Engineer: A lone lysine stands among the alanines and leucines of a mostly helical site on our target, a YbaB/EbfC DNA-binding family protein from Nocardioides.

The target sequence is: MTMSRLEAVLATIDAQADTALTKLDQAQQFATRSEHLAVEGASADEVAKVTVDGTGQVQSITIDDDVRHLSGAQVAGSVMEALRQAQRRLSYHVEQLGTEIYGPGSPSVQAFSQAYRDRYGYEEDEDR

The starting design, a 79-residue minibinder, is: SEDLSEEELEELARALRKLVEFIREELKSLFKKELDRFEKKNKGDDGSFFKQIILRHVYEDPMDEIEKIDENVRELFED

In silico complex, binder last:
């Protein structure tokens, strides 16, 4: 081994260590920020709104005060519809967050985004 | 000159392997501390899906990078 080759080895090790640390930081950011996502869904009749976090846990349920003309079964149906929409939108928000942290085309983003879609479905936010 | 004796190259290779092992173990230690922090924050959350996603698809990537360090260094020494 020459000194030139030794310098190349040390530079390679240094670059690999930097890459590992960068990936650990990205992982920490994603785990923390995804857990604290807050994603809302609503029933089509707007009777119910449900908010979920990145773990899929329900954080809040809001029911319109003017539901006295609805049965309990109808209200429960609206809550479940809102939950399912929140979950579909959660998959979109997780993908957007992953792309922000890791960049477009990341294999990690593709993998966990697909897992969320398989579990919760998918629905983009619609601005207009 | 930049040529080293065979004995000098062997000593250098041993020293560099020790350095690589040290760096890898330090990176594994940092990774384990981050995993412990994550597990502590998610204690009682048996939503296994989220934990599995993070462990399998998020934390596996930096761990794989740490494991590559030895492999690439070994290839550089094979000449």
């Amino acid at each position: 081994m020459t000194m030139s080759r030794l310098e190349a080895v040390l530079a390679t090790i240094d670059a690999q260590a930097d890459t590992a640390l960068t990936k650990l930081d990205q992982a920490q950011q994603f785990a923390t920020r995804s857990e604290h996502l807050a994603v809302e869904g609503a029933s089509a009749d707007e009777v119910a709104k449900v908010t979920v976090d990145g773990t899929g846990q329900v954080q809040s349920i809001t029911i319109d005060d003017d539901v006295r003309h609805l049965s309990g079964a109808q209200v429960a149906g609206s809550v479940m519809e809102a939950l399912r929409q929140a979950q579909r939108r959660l998959s979109y928000h997780v993908e957007q967050l992953g792309t922000e942290i890791y960049g477009p085309g990341s294999p990690s983003v593709q993998a966990f985004s697909q897992a969320y879609r398989d579990r919760y479905g998918y629905e983009e936010d619609e601005d207009r | 000159s930049e040529d080293l004796s065979e004995e000098e190259l062997e000593e250098l290779a041993r020293a560099l392997r020790k350095l690589v092992e040290f760096i890898r173990e330090e990176l594994k230690s940092l990774f384990k501390k981050e995993l412990d922090r994550f597990e502590k924050k998610n204690k009682g959350d048996d939503g296994s899906f989220f934990k599995q996603i993070i462990l399998r698809h998020v934390y596996e990537d930096p761990m794989d990078e740490i494991e590559k360090i030895d492999e690439n260094v070994r290839e550089l020494f094979e000449d």

How do they meet?

Analyst: Two binder helices lie along the target helix carrying that lysine, K23, and the second also reaches the target's A111 to Y120 stretch. Structures and outcomes alike are computed predictions, unconfirmed by experiment. Each round mutates the best design so far, the baseline.

Engineer: Round one is F49H/F77L. What do those phenylalanines touch?

Analyst: Binder F49 rests against target A115, Y116, R119 and Y120, and F77 against target M1. The pair ranks worse and is dropped. Neither replacement keeps a steady contact, so lost hydrophobic packing is the likely cost, though the two effects can't be separated.

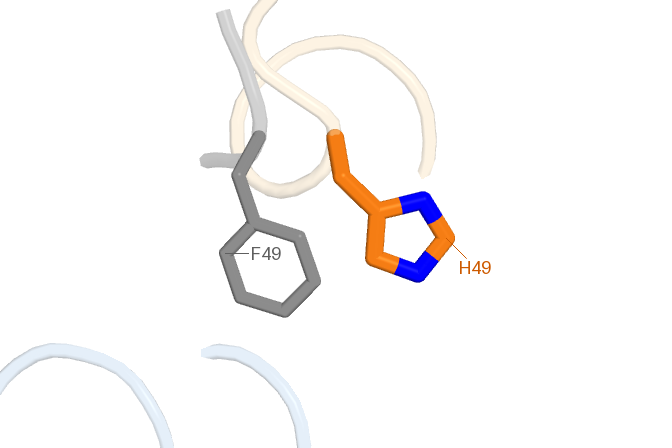
F49H, with the old binder overlaid on the new pose, the old side chain gray and the new orange; target residues, otherwise blue, are too distant to be drawn. Here and below, any dashes link polar atoms that lie close in one sampled model; the text counts only contacts that most of the models share.

Engineer: What about E2I/F50T?

Analyst: Binder E2, in a loop, only grazes the target's first residues, while F50 on helix 2 meets target E35, G54 and T55. Predicted binding is far weaker. No reliable pose emerges, so contacts can't explain the result or assign it to either mutation.

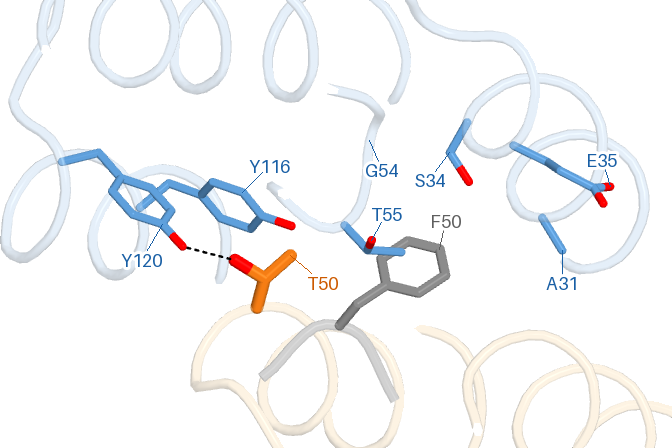
F50T with target A31, S34, E35, G54, T55, Y116 and Y120.

Engineer: P62N takes a proline out of helix 2. How does that go?

Analyst: The proline sits against target K23 and L24, and replacing it is predicted to weaken binding. Asparagine only brushes that surface, and binder V58 loses target F30 and F112. Although proline often disrupts helices, its compact ring may fit here and help position its neighbours.

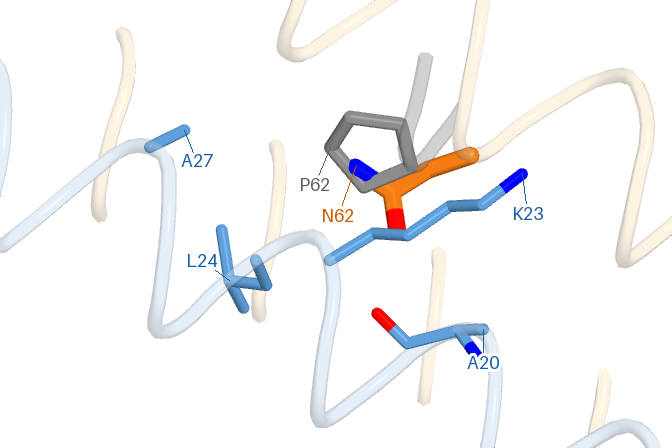
P62N with target A20, K23, L24 and A27.

Engineer: And L9R/D79Q?

Analyst: Binder L9 on helix 1 touches target M1, and the terminal D79 forms a salt bridge with target R5. The pair ranks about the same, so the baseline stays. Arginine still reaches M1, while glutamine has no steady partner, suggesting that this salt bridge is dispensable.

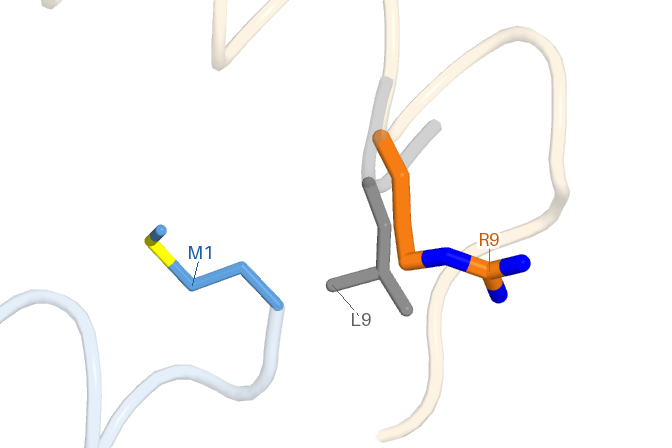
L9R beside target M1.

Engineer: What does F49L do by itself?

Analyst: It replaces the ring lying against target A115, Y116, R119 and Y120, and gives a much poorer predicted binder. Leucine keeps A115 and R119 but loses the tyrosines, and binder D61 loses its salt bridge to target K23. Hydrophobicity alone seems insufficient without phenylalanine's broad face.

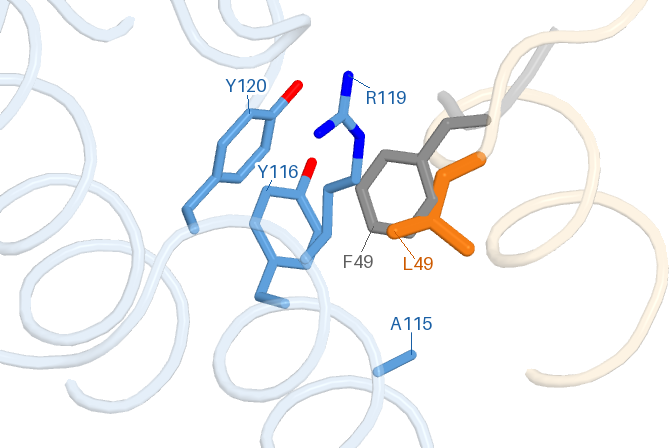
F49L with target A115, Y116, R119 and Y120.

Engineer: How about R37L, on helix 1?

Analyst: Binder R37 has no steady contact with the target. The mutation is predicted to be harmless, but brings no gain and isn't kept. Leucine finds no partner either, which fits a position outside the main interface.

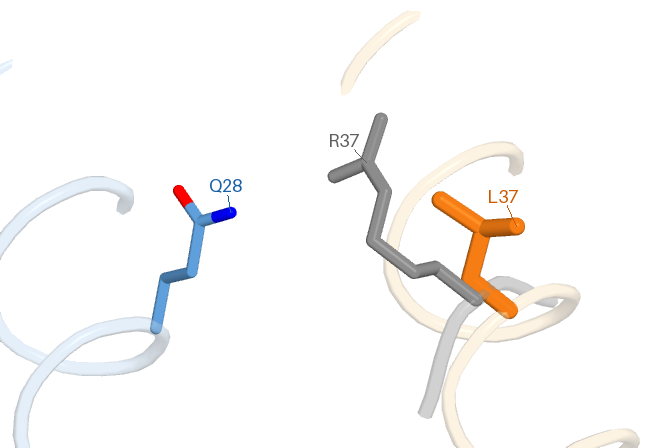
R37L near target Q28.

Engineer: Further along that helix, what happens with N42Y?

Analyst: Binder N42 just skims target E35. The mutation is predicted to strengthen binding, and it joins the baseline. Tyrosine lies against E35 and hydrogen-bonds to it, probably because its longer side chain spans a gap that asparagine can't fill.

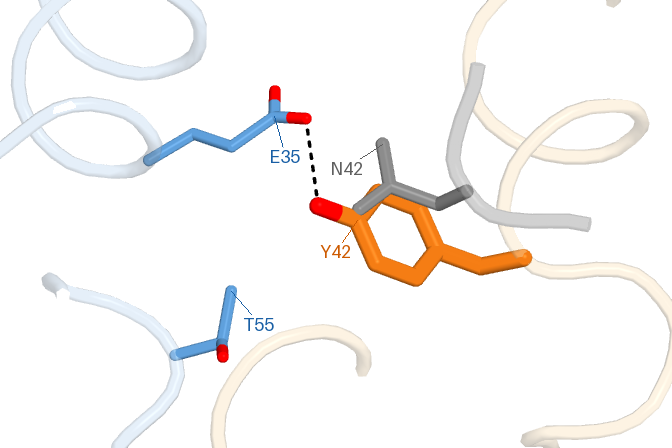
N42Y with target E35 and T55.

Engineer: With Y42 in place, what does F49A do?

Analyst: It removes the ring from the target patch of A115, Y116, R119 and Y120, and the design ranks far worse. Alanine touches only R119, and binder D61 parts from target K23. Like histidine and leucine, it misses the tyrosines, supporting the need for a large, nonpolar aromatic group.

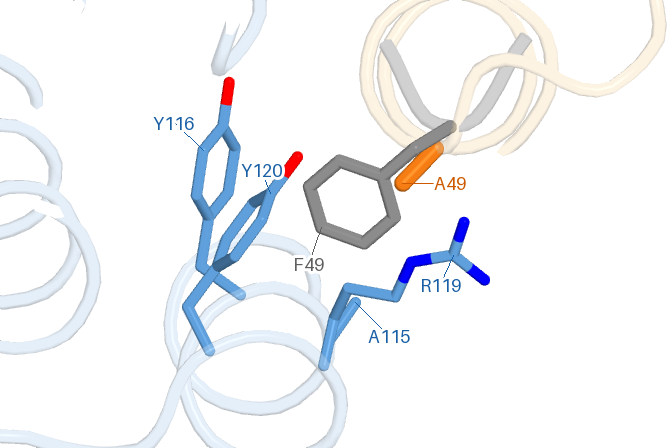
F49A with target A115, Y116, R119 and Y120.

Engineer: D61E lengthens an acid on helix 2. What follows?

Analyst: Binder D61 lies against target K23 and forms a salt bridge with it. Predicted binding is weaker with glutamate. The bridge survives and a hydrogen bond to target S108 appears, but binder L27, E34 and P62 each lose some packing. Accommodating the extra length may shift the helices.

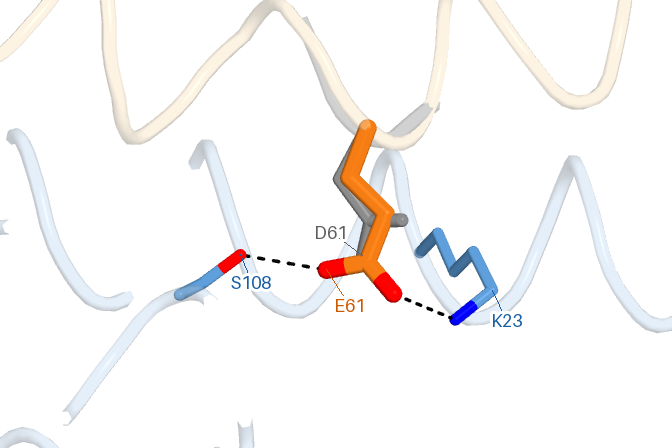
D61E with target K23 and S108.

Engineer: What comes of E34D/E65I?

Analyst: Binder E34 meets target L24 and hydrogen-bonds to Q28. E65 lies over target T19 and A20 and forms a salt bridge with K23. The pair is predicted to be very harmful. The shorter D34 loses steady contact, while I65 still packs but can't pair with the lysine's charge. Either loss could be responsible.

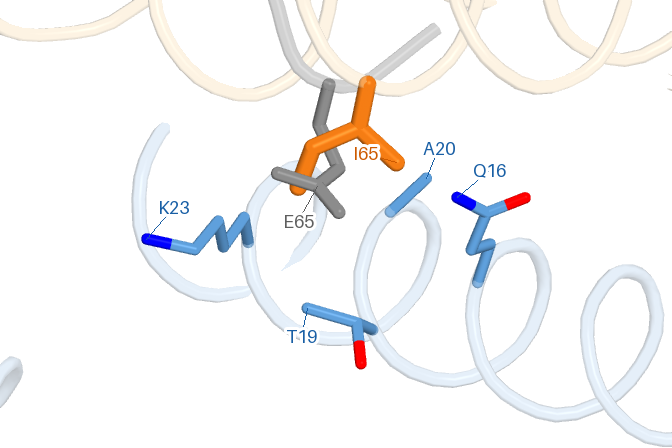
E65I with target Q16, T19, A20 and K23.

Engineer: And H57L, on helix 2?

Analyst: Binder H57 sits against target A111 and F112. The leucine version ranks worse. It touches the same residues, and binder E34 loses target L24 some distance away, so the contacts offer no clear explanation.

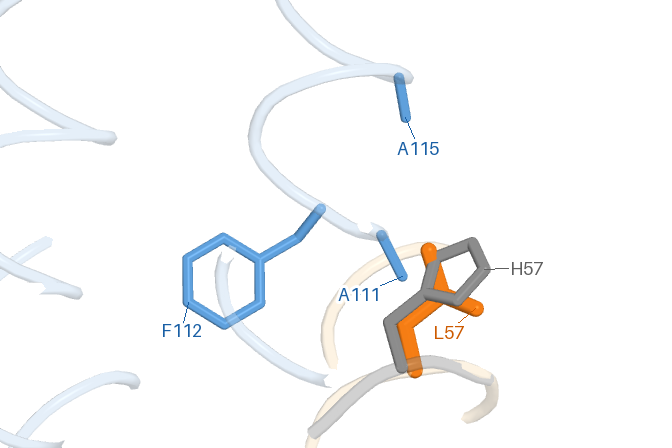
H57L with target A111, F112 and A115.

Engineer: Back at position 61, how does D61S fare?

Analyst: It replaces the aspartate paired with target K23 and is predicted to weaken binding. Serine offers the lysine a hydrogen bond in place of the salt bridge. Taken with the glutamate result, this suggests that both charge and length matter.

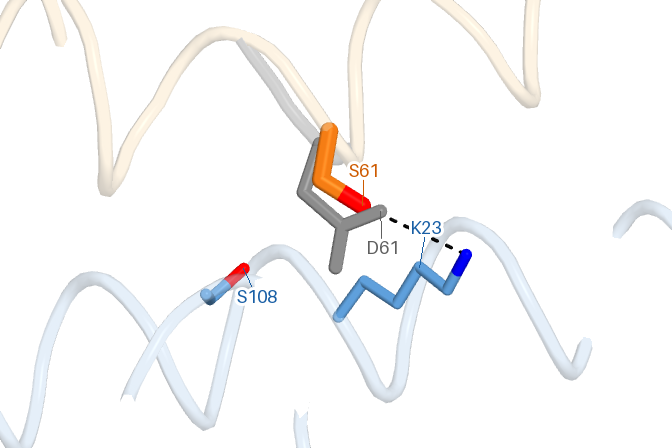
D61S with target K23 and S108.

Engineer: What about E65D/V73I?

Analyst: Binder E65 covers target T19, A20 and K23, and V73 touches target I13. This is a far poorer predicted binder. D65 keeps the salt bridge to K23 but loses T19, I73 still meets I13, and binder D61 loses its own bridge. A shorter acid may upset the arrangement around the lysine, though the bulkier isoleucine could also contribute.

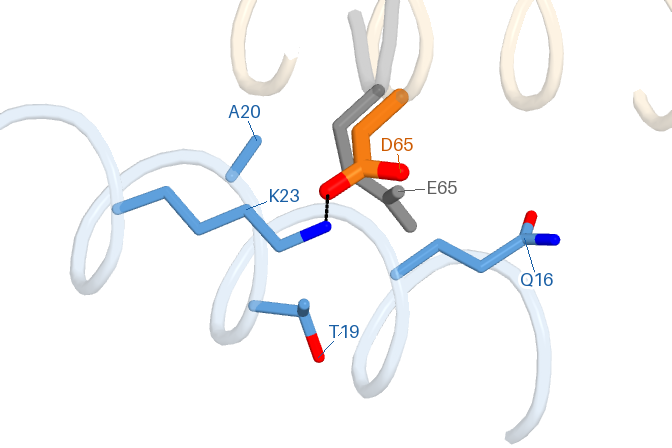
E65D with target Q16, T19, A20 and K23.

Engineer: How does P62A/E65V compare with the baseline?

Analyst: There, binder P62 nestles against target K23, L24 and A27, and E65 pairs with K23. The double mutant ranks far worse. Alanine retains only L24, and valine touches target Q16, A20 and K23 without a salt bridge. Reduced packing and lost charge are both plausible causes.

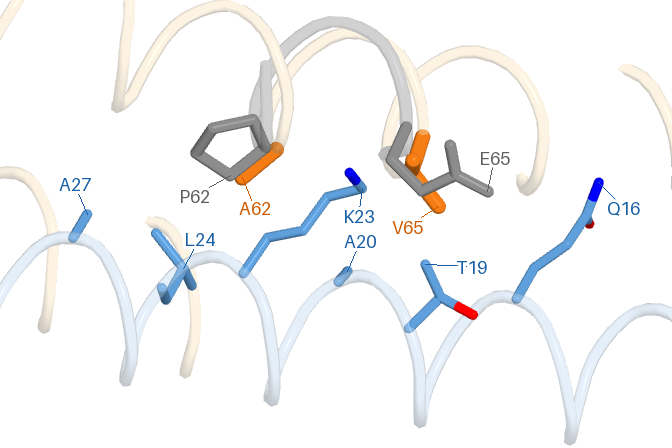
P62A/E65V with target Q16, T19, A20, K23, L24 and A27.

Engineer: What does L9I change?

Analyst: Binder L9 touches target T2 in this baseline. Predicted binding is essentially unchanged, and leucine stays. Isoleucine meets target M1 and T2, and binder A13 also reaches M1. The target's tip may be too flexible for added contacts to count for much.

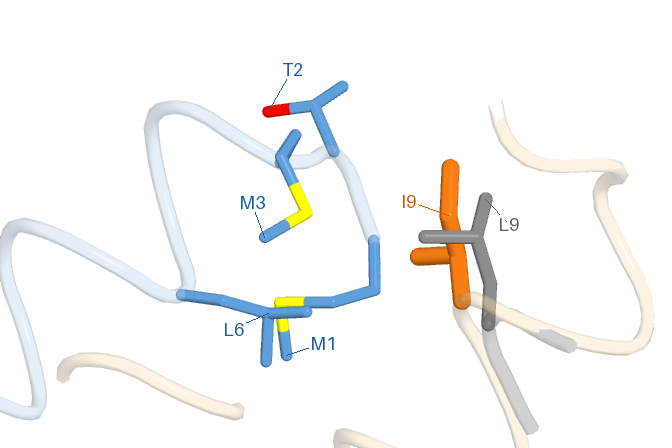
L9I with target M1, T2, M3 and L6.

Engineer: And R37F?

Analyst: Binder R37 now grazes target Q28. The mutation is predicted to be harmful. Phenylalanine finds no steady partner, while binder K41 loses target E35 and binder P62 loses target A27. Since leucine is tolerated on the earlier baseline, the ring's bulk is a likelier cause than the lost charge.

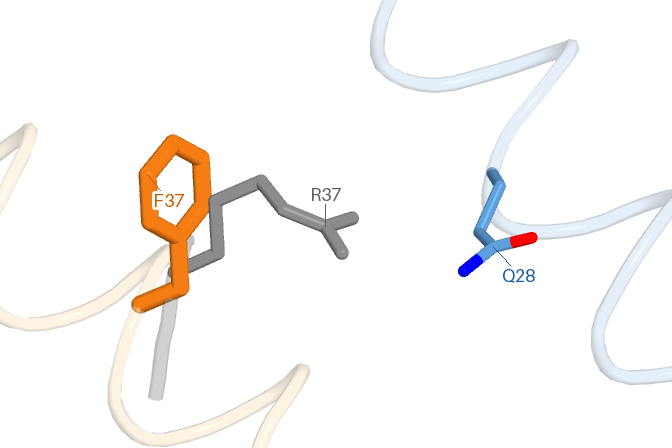
R37F near target Q28.

Engineer: What happens with L27K, midway along helix 1?

Analyst: Binder L27 lies against target A17 and L21. Predicted binding is much weaker with lysine, which keeps L21 but loses A17. This nonpolar patch probably offers nothing to compensate a charged group for leaving water.

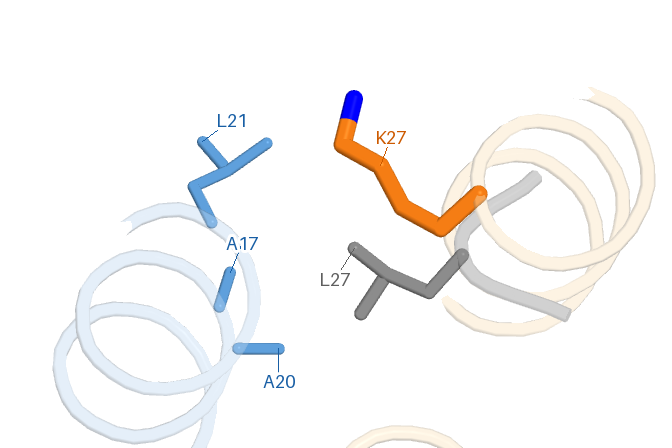
L27K with target A17, A20 and L21.

Engineer: How does H57I/D79Q turn out?

Analyst: Binder H57 contacts target A111 and F112, and D79 pairs with target R5. The result is a better predicted binder, so both mutations enter the baseline. I57 keeps the same partners, and Q79 lies against R5 with a hydrogen bond replacing the salt bridge. Isoleucine's branching may fit where leucine's doesn't, and D79Q brings no gain alongside L9R, but no variant isolates either mutation.

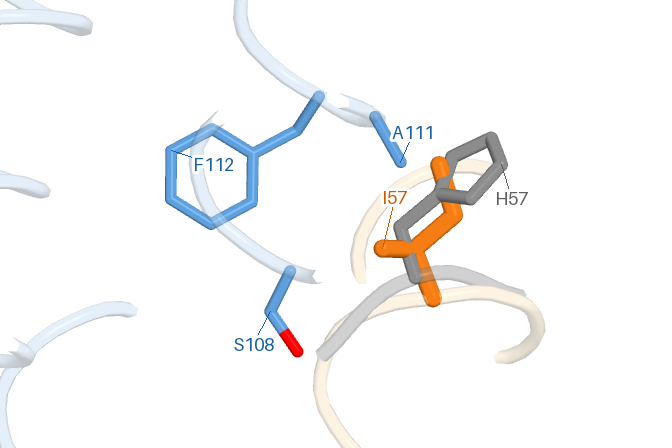
H57I with target S108, A111 and F112.

Engineer: What does F38Y do on helix 1?

Analyst: Binder F38 makes no steady target contact. The tyrosine version ranks far worse and is dropped. It only brushes target A31 and E35, while binder Y42 loses its packing against E35 and Q79 its hydrogen bond to target R5. The added hydroxyl may disturb the area around Y42, though the contacts hardly explain so large a drop.

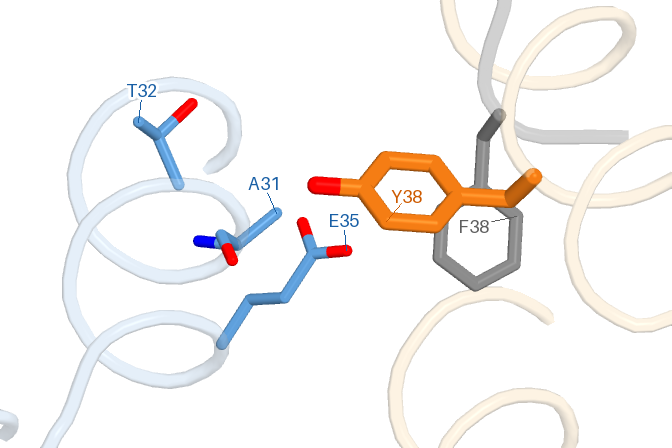
F38Y with target A31, T32 and E35.

Engineer: Which design comes out best overall?

Analyst: The one carrying N42Y/H57I/D79Q, which ranks far better than the start and has a confidently predicted interface.

Its sequence is: SEDLSEEELEELARALRKLVEFIREELKSLFKKELDRFEKKYKGDDGSFFKQIILRIVYEDPMDEIEKIDENVRELFEQ

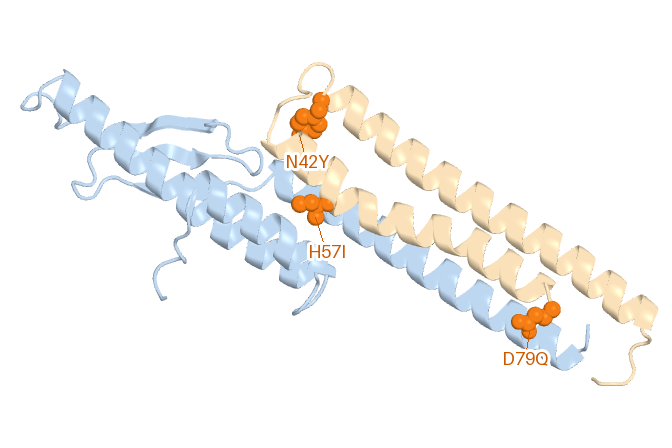
The final complex, with the target pale blue, the binder pale orange and the N42Y/H57I/D79Q side chains as orange spheres.

Engineer: So what does this target want from a binder?

Analyst: The predictions favor nonpolar packing along the target's helices, with acids placed around its K23. On the binder, that means aspartate at 61, proline at 62 and probably glutamate at 65, although that position changes only in paired mutations. They also favor phenylalanine at 49 against target Y116 and Y120, leucine at 27 against target A17 and L21, and tyrosine at 42 to reach target E35. Isoleucine at 57, facing target A111 and F112, is favored together with glutamine at 79, facing target R5.

Engineer: And what should a designer avoid?

Analyst: The predictions argue against shrinking binder F49, putting lysine at 27, lengthening or neutralizing D61, and using leucine at 57, phenylalanine at 37 or tyrosine at 38. F50 is best kept too, though its evidence comes from a pair, while position 9 appears tolerant. Similar chemistry is no guarantee here: several conservative mutations keep their own contacts and still weaken predicted binding.